# Changing a minibinder against a Sphingobacterium ankyrin repeat protein

The target is an ankyrin repeat domain-containing protein from Sphingobacterium.

Target sequence: MALTLKIKKTETALEALRRSEIQQVKEYYRTINIDKTDRLNRTLLMNAIIYGELELAKWAIKHHANINHQDTTGLSALHVAVEKNEFDFVSLMLHSGVRVDLQDRFGNTALWRAMMDNVDINIINLLIQYHADPDLKNNYGISARDLLNEENHNWPILINIFNEKNPAYH

Starting binder sequence: MSEEKIEFLREFAEYYAGRQEKILISALDNIEKSSSDPEEKKEIREIKKFLKKFFREMRRLKK

In silico complex, binder last:
Amino acid sequence: MALTLKIKKTETALEALRRSEIQQVKEYYRTINIDKTDRLNRTLLMNAIIYGELELAKWAIKHHANINHQDTTGLSALHVAVEKNEFDFVSLMLHSGVRVDLQDRFGNTALWRAMMDNVDINIINLLIQYHADPDLKNNYGISARDLLNEENHNWPILINIFNEKNPAYH
Amino acid sequence: MSEEKIEFLREFAEYYAGRQEKILISALDNIEKSSSDPEEKKEIREIKKFLKKFFREMRRLKK
Repeated sequence: MALTLKIKKTETALEALRRSEIQQVKEYYRTINIDKTDRLNRTLLMNAIIYGELELAKWAIKHHANINHQDTTGLSALHVAVEKNEFDFVSLMLHSGVRVDLQDRFGNTALWRAMMDNVDINIINLLIQYHADPDLKNNYGISARDLLNEENHNWPILINIFNEKNPAYH
Repeated sequence: MSEEKIEFLREFAEYYAGRQEKILISALDNIEKSSSDPEEKKEIREIKKFLKKFFREMRRLKK
């Protein structure tokens, strides 16, 4: 069936990506829409981040990947980059103009997930520098700021990040 | 809460079970205490009650 063949080709490219066979992945995506999604509605850009392929992620962006695409669970490339706890991917997404406050299926932003997973403080700071809204509530009324508390070992730094305006870099 | 809302809340709880559960409960406690809206307080209490029960059950299932 034609649908089965299309699924097989996309899944074969995903298998090549898992093995870091980057040229094979690029060859496939040169023949189709750069934003063709897999079974989880994930783009090449998202999968490049998932499998730790920074240069492939840059290549996808250069070829006009939709940086704001969201998968079946509402995750964007920025959410995935934060979940990986990898500063370079987060920096790439933010410098590429991603919408910083995209919300997943639970209403969680990348900043919300960064606070919940206690990722690298430099990632949290970078998100705030790019105007992530710490007061945007998820579907259950909880904002990223609500996850801040005195028992967090990073409390002194986090409180400064969340309360400091940042006018020097307008 | 509607059955659809309960299903999504269960998925949320499943995703965060065994992760910083205390932070979620503490955040809900603080929101409840600071709210001046009775309907918001009621909703937060329902969510908190659900999460506490769910996290307790998940701990019983782990050995």

All structures and binding outcomes here are computed predictions, not measurements.

## Trial 1: L9M+L24A

Is predicted binding diminished in L9M+L24A? Yes, greatly, so the starting binder remains the working design. Binder L9 rests on target Y140, and binder L24 on target W112 and M116, but the variant has no reliable pose. Alanine may leave a hydrophobic gap, though the flexible methionine could also matter.

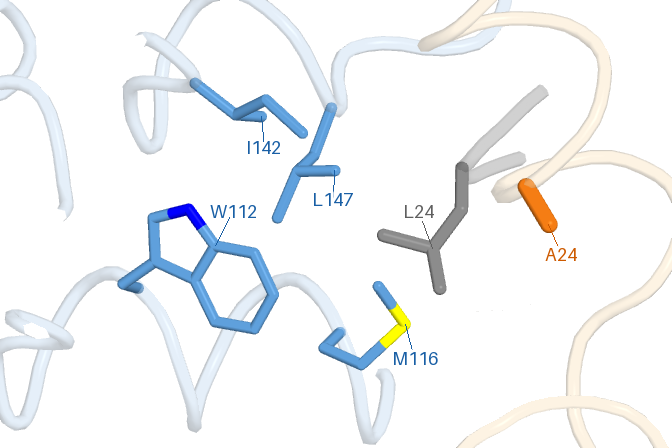
L24A beside target W112 and M116, with the old side chain gray, the new one orange and target residues blue. Each close-up shows one of several predicted models, with close polar atoms joined by dashes; a bond that most other predictions lack is treated as absent in the text.

## Trial 2: F8M+E11A+I31L

Does F8M+E11A+I31L enhance predicted binding? No, it sharply reduces it. In the working design, binder F8 makes a backbone hydrogen bond to target Y140, binder E11 forms a salt bridge with target R105, and binder I31 touches target I142 and D146. The variant's placement is too uncertain to show which contact suffers.

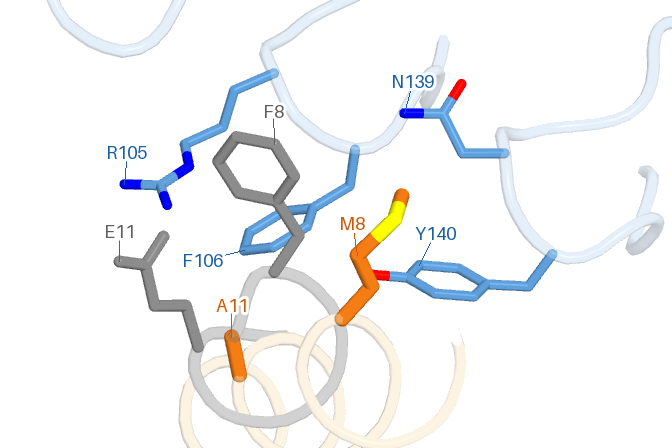
F8M+E11A near target R105, F106 and Y140.

## Trial 3: F8M+Y16F

Would F8M+Y16F be a stronger or a weaker candidate? Stronger, by prediction, and it becomes the working design. Binder M8 keeps the backbone hydrogen bond and adds contact with target F106. Binder F16, lacking tyrosine's hydroxyl, loses a hydrogen bond to target N108 but still lies against target W112 and M116. Nonpolar packing may outweigh that bond, though neither change is tested alone.

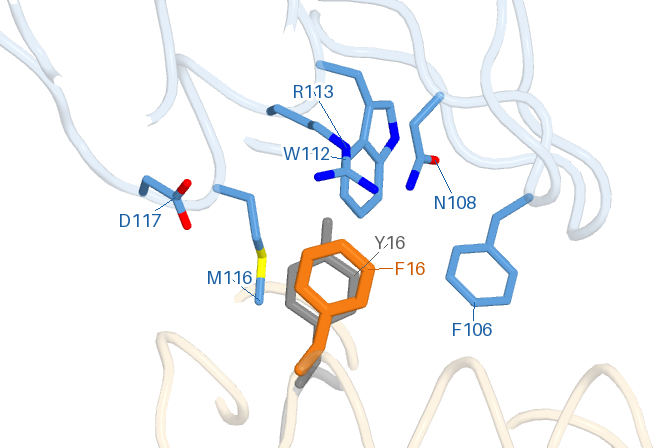
Y16F among target N108, W112 and M116.

## Trial 4: M8A+E21D+L28Q

Is modelled binding diminished by M8A+E21D+L28Q? Yes, severely. Binder A8 loses methionine's contact with target F106, and binder Q28 only grazes target I142, where leucine packed. Binder position 21 brushes target M116 either way. Other contacts come and go, but thinner hydrophobic packing is a plausible cause.

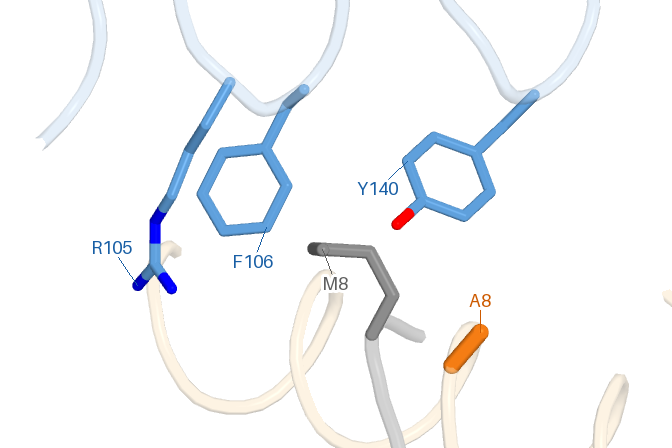
M8A beside target R105, F106 and Y140.

## Trial 5: F12M+R19K+L24K

Does F12M+R19K+L24K enhance computed binding? No, it reduces it drastically, leaving no dependable pose. Binder F12 normally sits among target F106, W112 and Y140. Losing that ring, or bringing a charged binder K24 to target W112 and M116, seems costlier than R19K, which keeps the charge facing target D117.

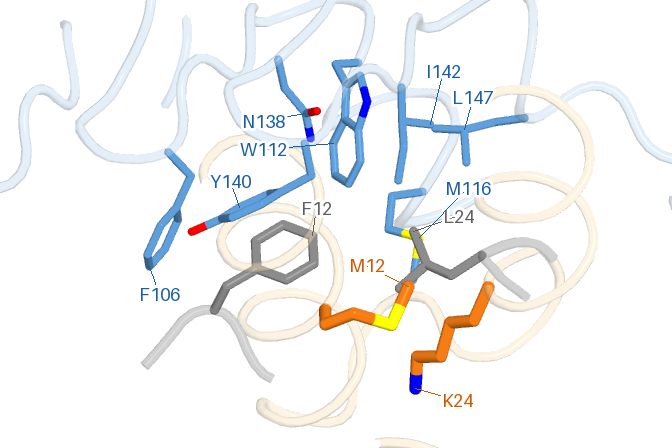
F12M+L24K laid onto the earlier design's pose, near target F106, W112, M116 and Y140.

## Trial 6: F12L+I31L

Would F12L+I31L bind more strongly or more weakly? Far more weakly, the prediction says, with no convincing placement. Both changes preserve hydrophobicity, so shape may matter, whether at binder position 12 among the target's aromatic rings or at binder position 31 against target I142.

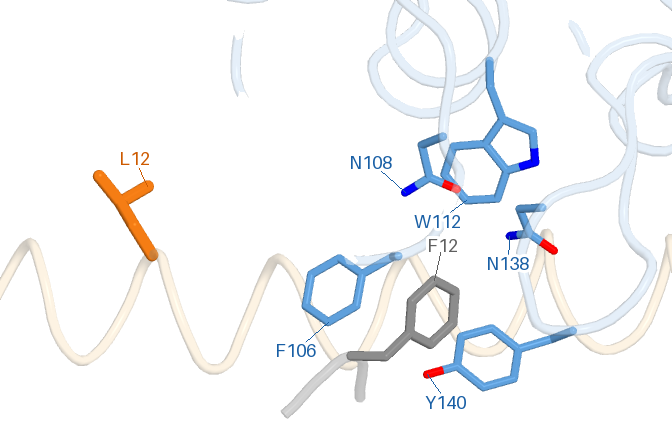
F12L laid onto the earlier design's pose, among target F106, W112 and Y140.

## Trial 7: L9M+I31Q

Is binding expected to diminish with L9M+I31Q? Yes, by a wide margin, and the pose becomes uncertain. Glutamine puts a polar amide where binder I31 meets target I142 and D146, which may weaken packing. L9M, facing target Y140, again cannot be judged separately.

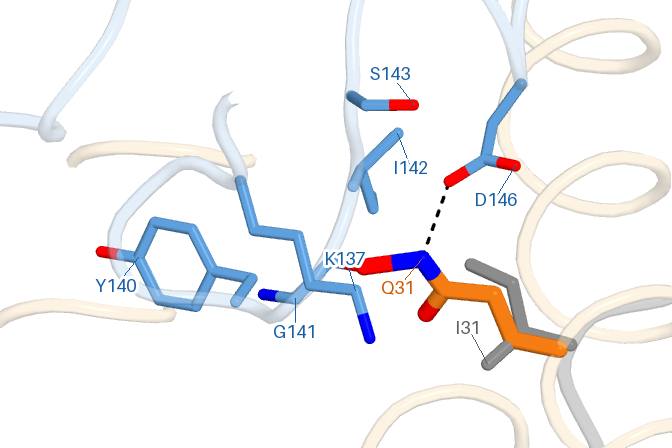
I31Q beside target I142 and D146.

## Trial 8: L9I+L24F

Does L9I+L24F improve predicted binding? No, it lowers it greatly, and no trustworthy complex emerges. Binder I9 would branch differently against target Y140, while binder F24 might crowd target W112 and M116. Either could spoil the fit.

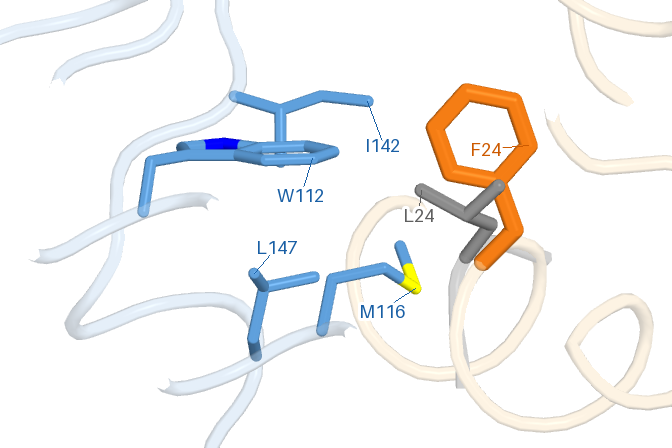
L24F near target W112 and M116.

## Trial 9: R19E+I31F+I47L

Would R19E+I31F+I47L make a stronger or a weaker candidate? Much weaker, as modelled, with no settled pose. Binder R19 pairs with target D117, so glutamate could turn attraction into repulsion. The other changes may disturb packing, I31F at target I142 and I47L at target Y140.

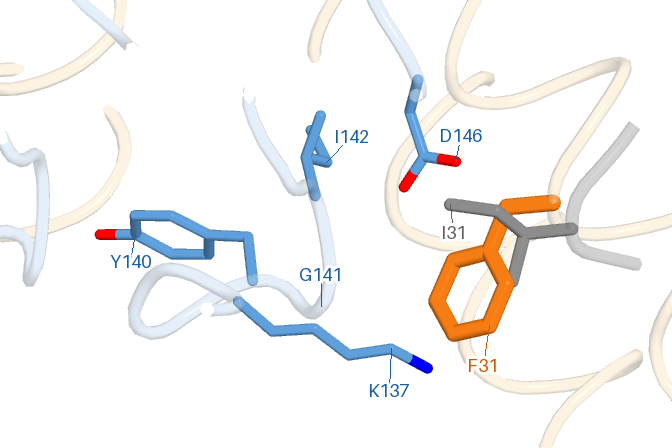
I31F near target Y140, I142 and D146.

## Trial 10: F12L+Y15E+E46K

Is computed binding diminished in F12L+Y15E+E46K? Yes, steeply. Binder Y15 hydrogen-bonds to target E83 and R113 and leans on target F106, whereas binder E46 has no consistent partner. The variant cannot be placed reliably, but F12L, shared with trial 6, is a suspect.

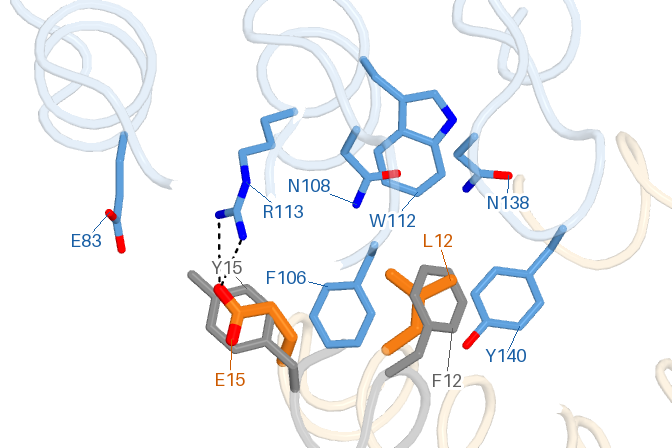
F12L+Y15E beside target E83, F106, W112 and R113.

## Trial 11: F12Q+L24F+E40Y

Does F12Q+L24F+E40Y enhance modelled binding? No, it cuts it sharply and leaves the pose unresolved. Binder E40 only skims target K137, so likelier causes are polar binder Q12 in the target's aromatic cluster and bulky binder F24 next to it.

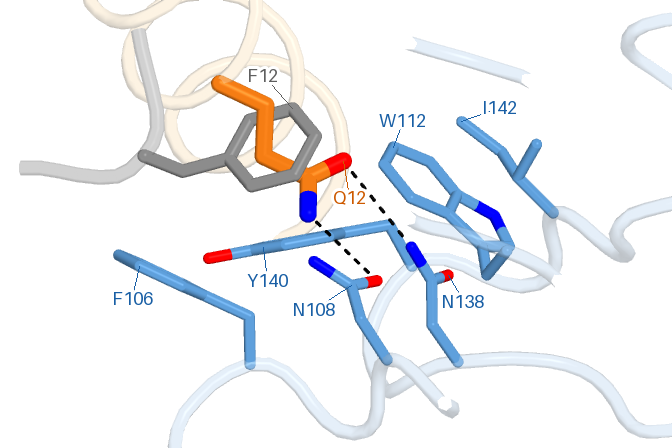
F12Q among target F106, W112 and Y140.

## Trial 12: E11Q+F12H+I44L

Would E11Q+F12H+I44L strengthen or weaken binding? It is predicted to weaken it greatly, without a clear pose. Binder Q11 lacks the charge that paired with target R105, and binder I44 hardly reaches target Y140 to begin with. Histidine keeps a ring at binder position 12, but perhaps one too small and polar to replace phenylalanine.

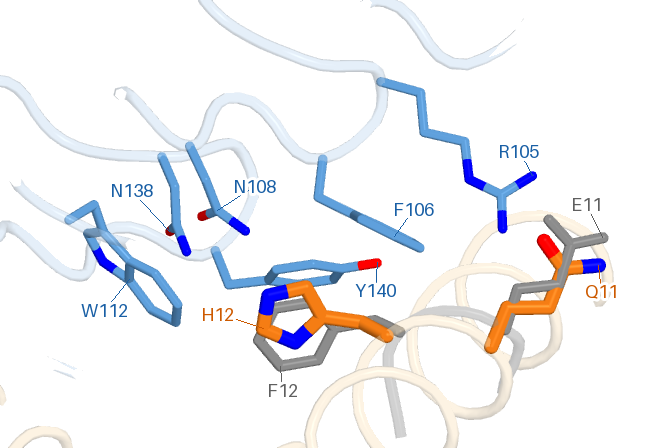
E11Q+F12H near target R105, F106, W112 and Y140.

## Trial 13: R19K+Q20G+E21P

Is predicted binding diminished in R19K+Q20G+E21P? No, it is enhanced, and all three changes enter the working design. Binder K19 keeps the salt bridge to target D117. Binder G20 gives up hydrogen bonds to the backbone of target M115 and M116, and binder P21 has no lasting target contact. Elsewhere, binder F16 gains contact with target F106.

These contacts do not readily explain the gain. Glycine may ease the turn in the binder's loop, while proline may suit the start of its second helix.

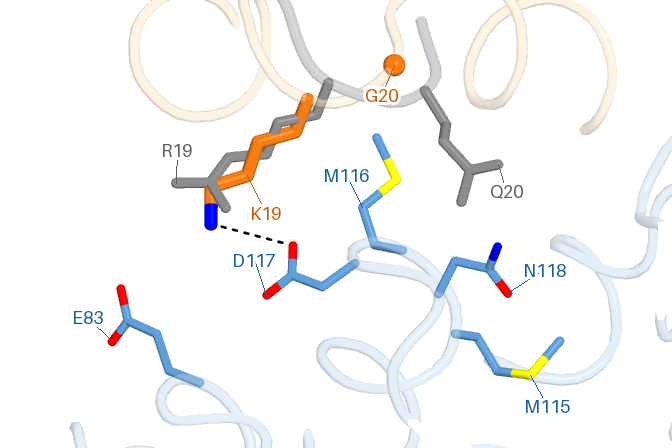
R19K+Q20G beside target M115, M116 and D117.

## Trial 14: E11A+Y15E+L24V

Does E11A+Y15E+L24V enhance computed binding? Yes, and these changes are carried forward too. Binder A11 loses the salt bridge to target R105, but binder E15 now pairs with both target R105 and R113. Both binder positions still touch target F106. The smaller binder V24 leaves target W112 but stays on target M116.

An acid may simply be better placed at position 15, even though binder K19 now lies near the like-charged target R113. E11A and Y15E both appeared in earlier losing variants, so a poor combination does not rule out each of its changes.

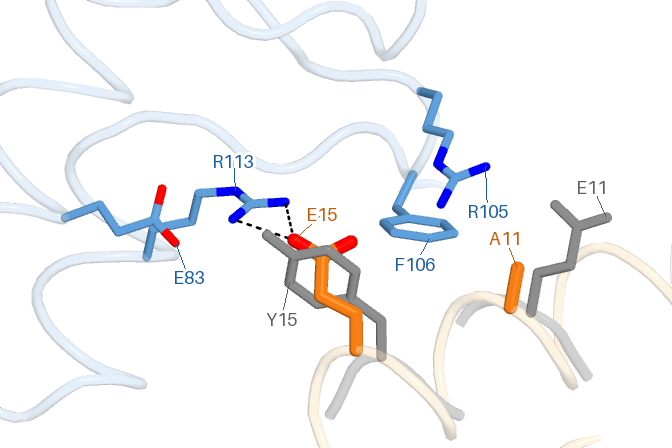
E11A+Y15E near target R105, F106 and R113.

## Trial 15: L9Y+I23Y+A27I

Would L9Y+I23Y+A27I be a stronger or a weaker candidate? Far weaker, by prediction, with no credible placement. Binder L9, I23 and A27 lie against target Y140, L147 and D146 respectively. Every replacement is larger, which suggests crowding.

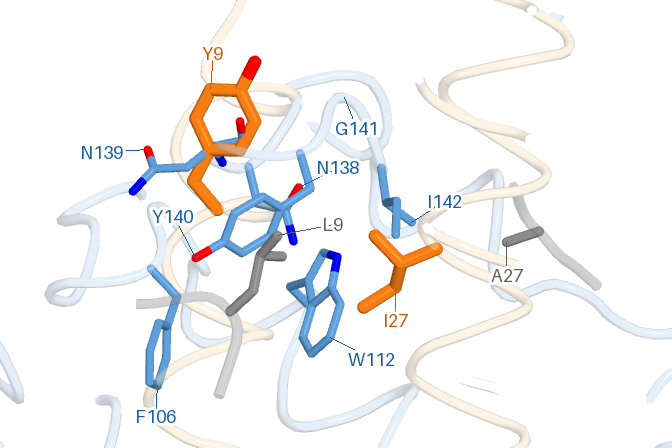
L9Y+A27I laid onto the earlier design's pose, near target Y140 and I142.

## Trial 16: M8Y+I47W

Is expected binding diminished by M8Y+I47W? Yes, heavily, so the working design stands. Binder M8 rests on target R105 and F106, and binder I47 on target Y140. Large rings may not fit at one or both sites, though the variant's pose is too doubtful to tell.

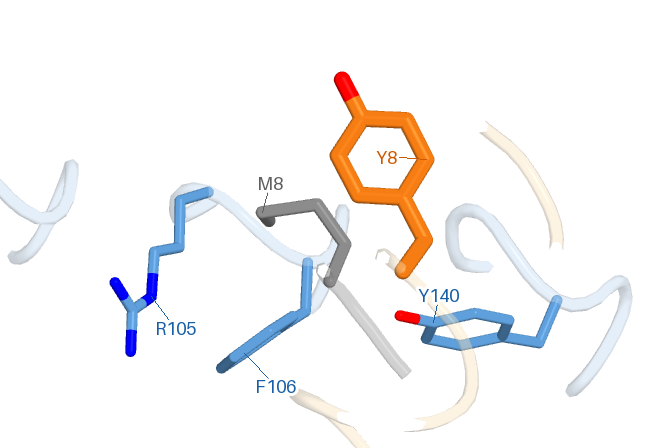
M8Y beside target R105, F106 and Y140.

## The final design and what the target wants

The best design carries F8M+E11A+Y15E+Y16F+R19K+Q20G+E21P+L24V, from trials 3, 13 and 14. It is predicted to bind far better than the starting binder, with a confidently modelled interface.

Final binder sequence: MSEEKIEMLRAFAEEFAGKGPKIVISALDNIEKSSSDPEEKKEIREIKKFLKKFFREMRRLKK

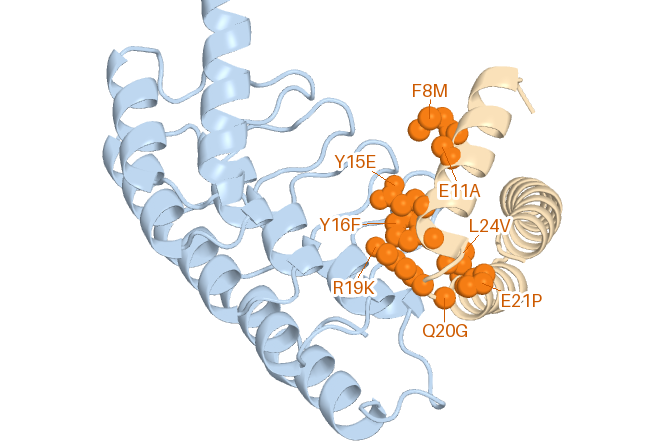
The final complex, with the target pale blue, the binder pale orange and side chains that differ from the start as orange spheres.

The predictions favor a closely fitted hydrophobic face. On the binder's first helix, F12 sits among target F106, W112 and Y140, flanked by nonpolar binder M8, L9, A11 and F16. On its second helix, aliphatic I23, V24, A27, L28 and I31 cover target M116, I142, D146 and L147. From the third, binder I47 meets target Y140.

Around this face, they favor complementary charges: an acid at binder position 15 for target R105 and R113, and a base at binder position 19 for target D117, followed by glycine and proline at the turn.

They argue against replacing binder F12, L9 or I31, stripping side chains to alanine at binder positions 8 or 24, putting polar groups at 24 or 28, reversing the charge at 19, and adding bulky rings to the packed face. Because every trial combines changes, these preferences for individual positions remain inferences.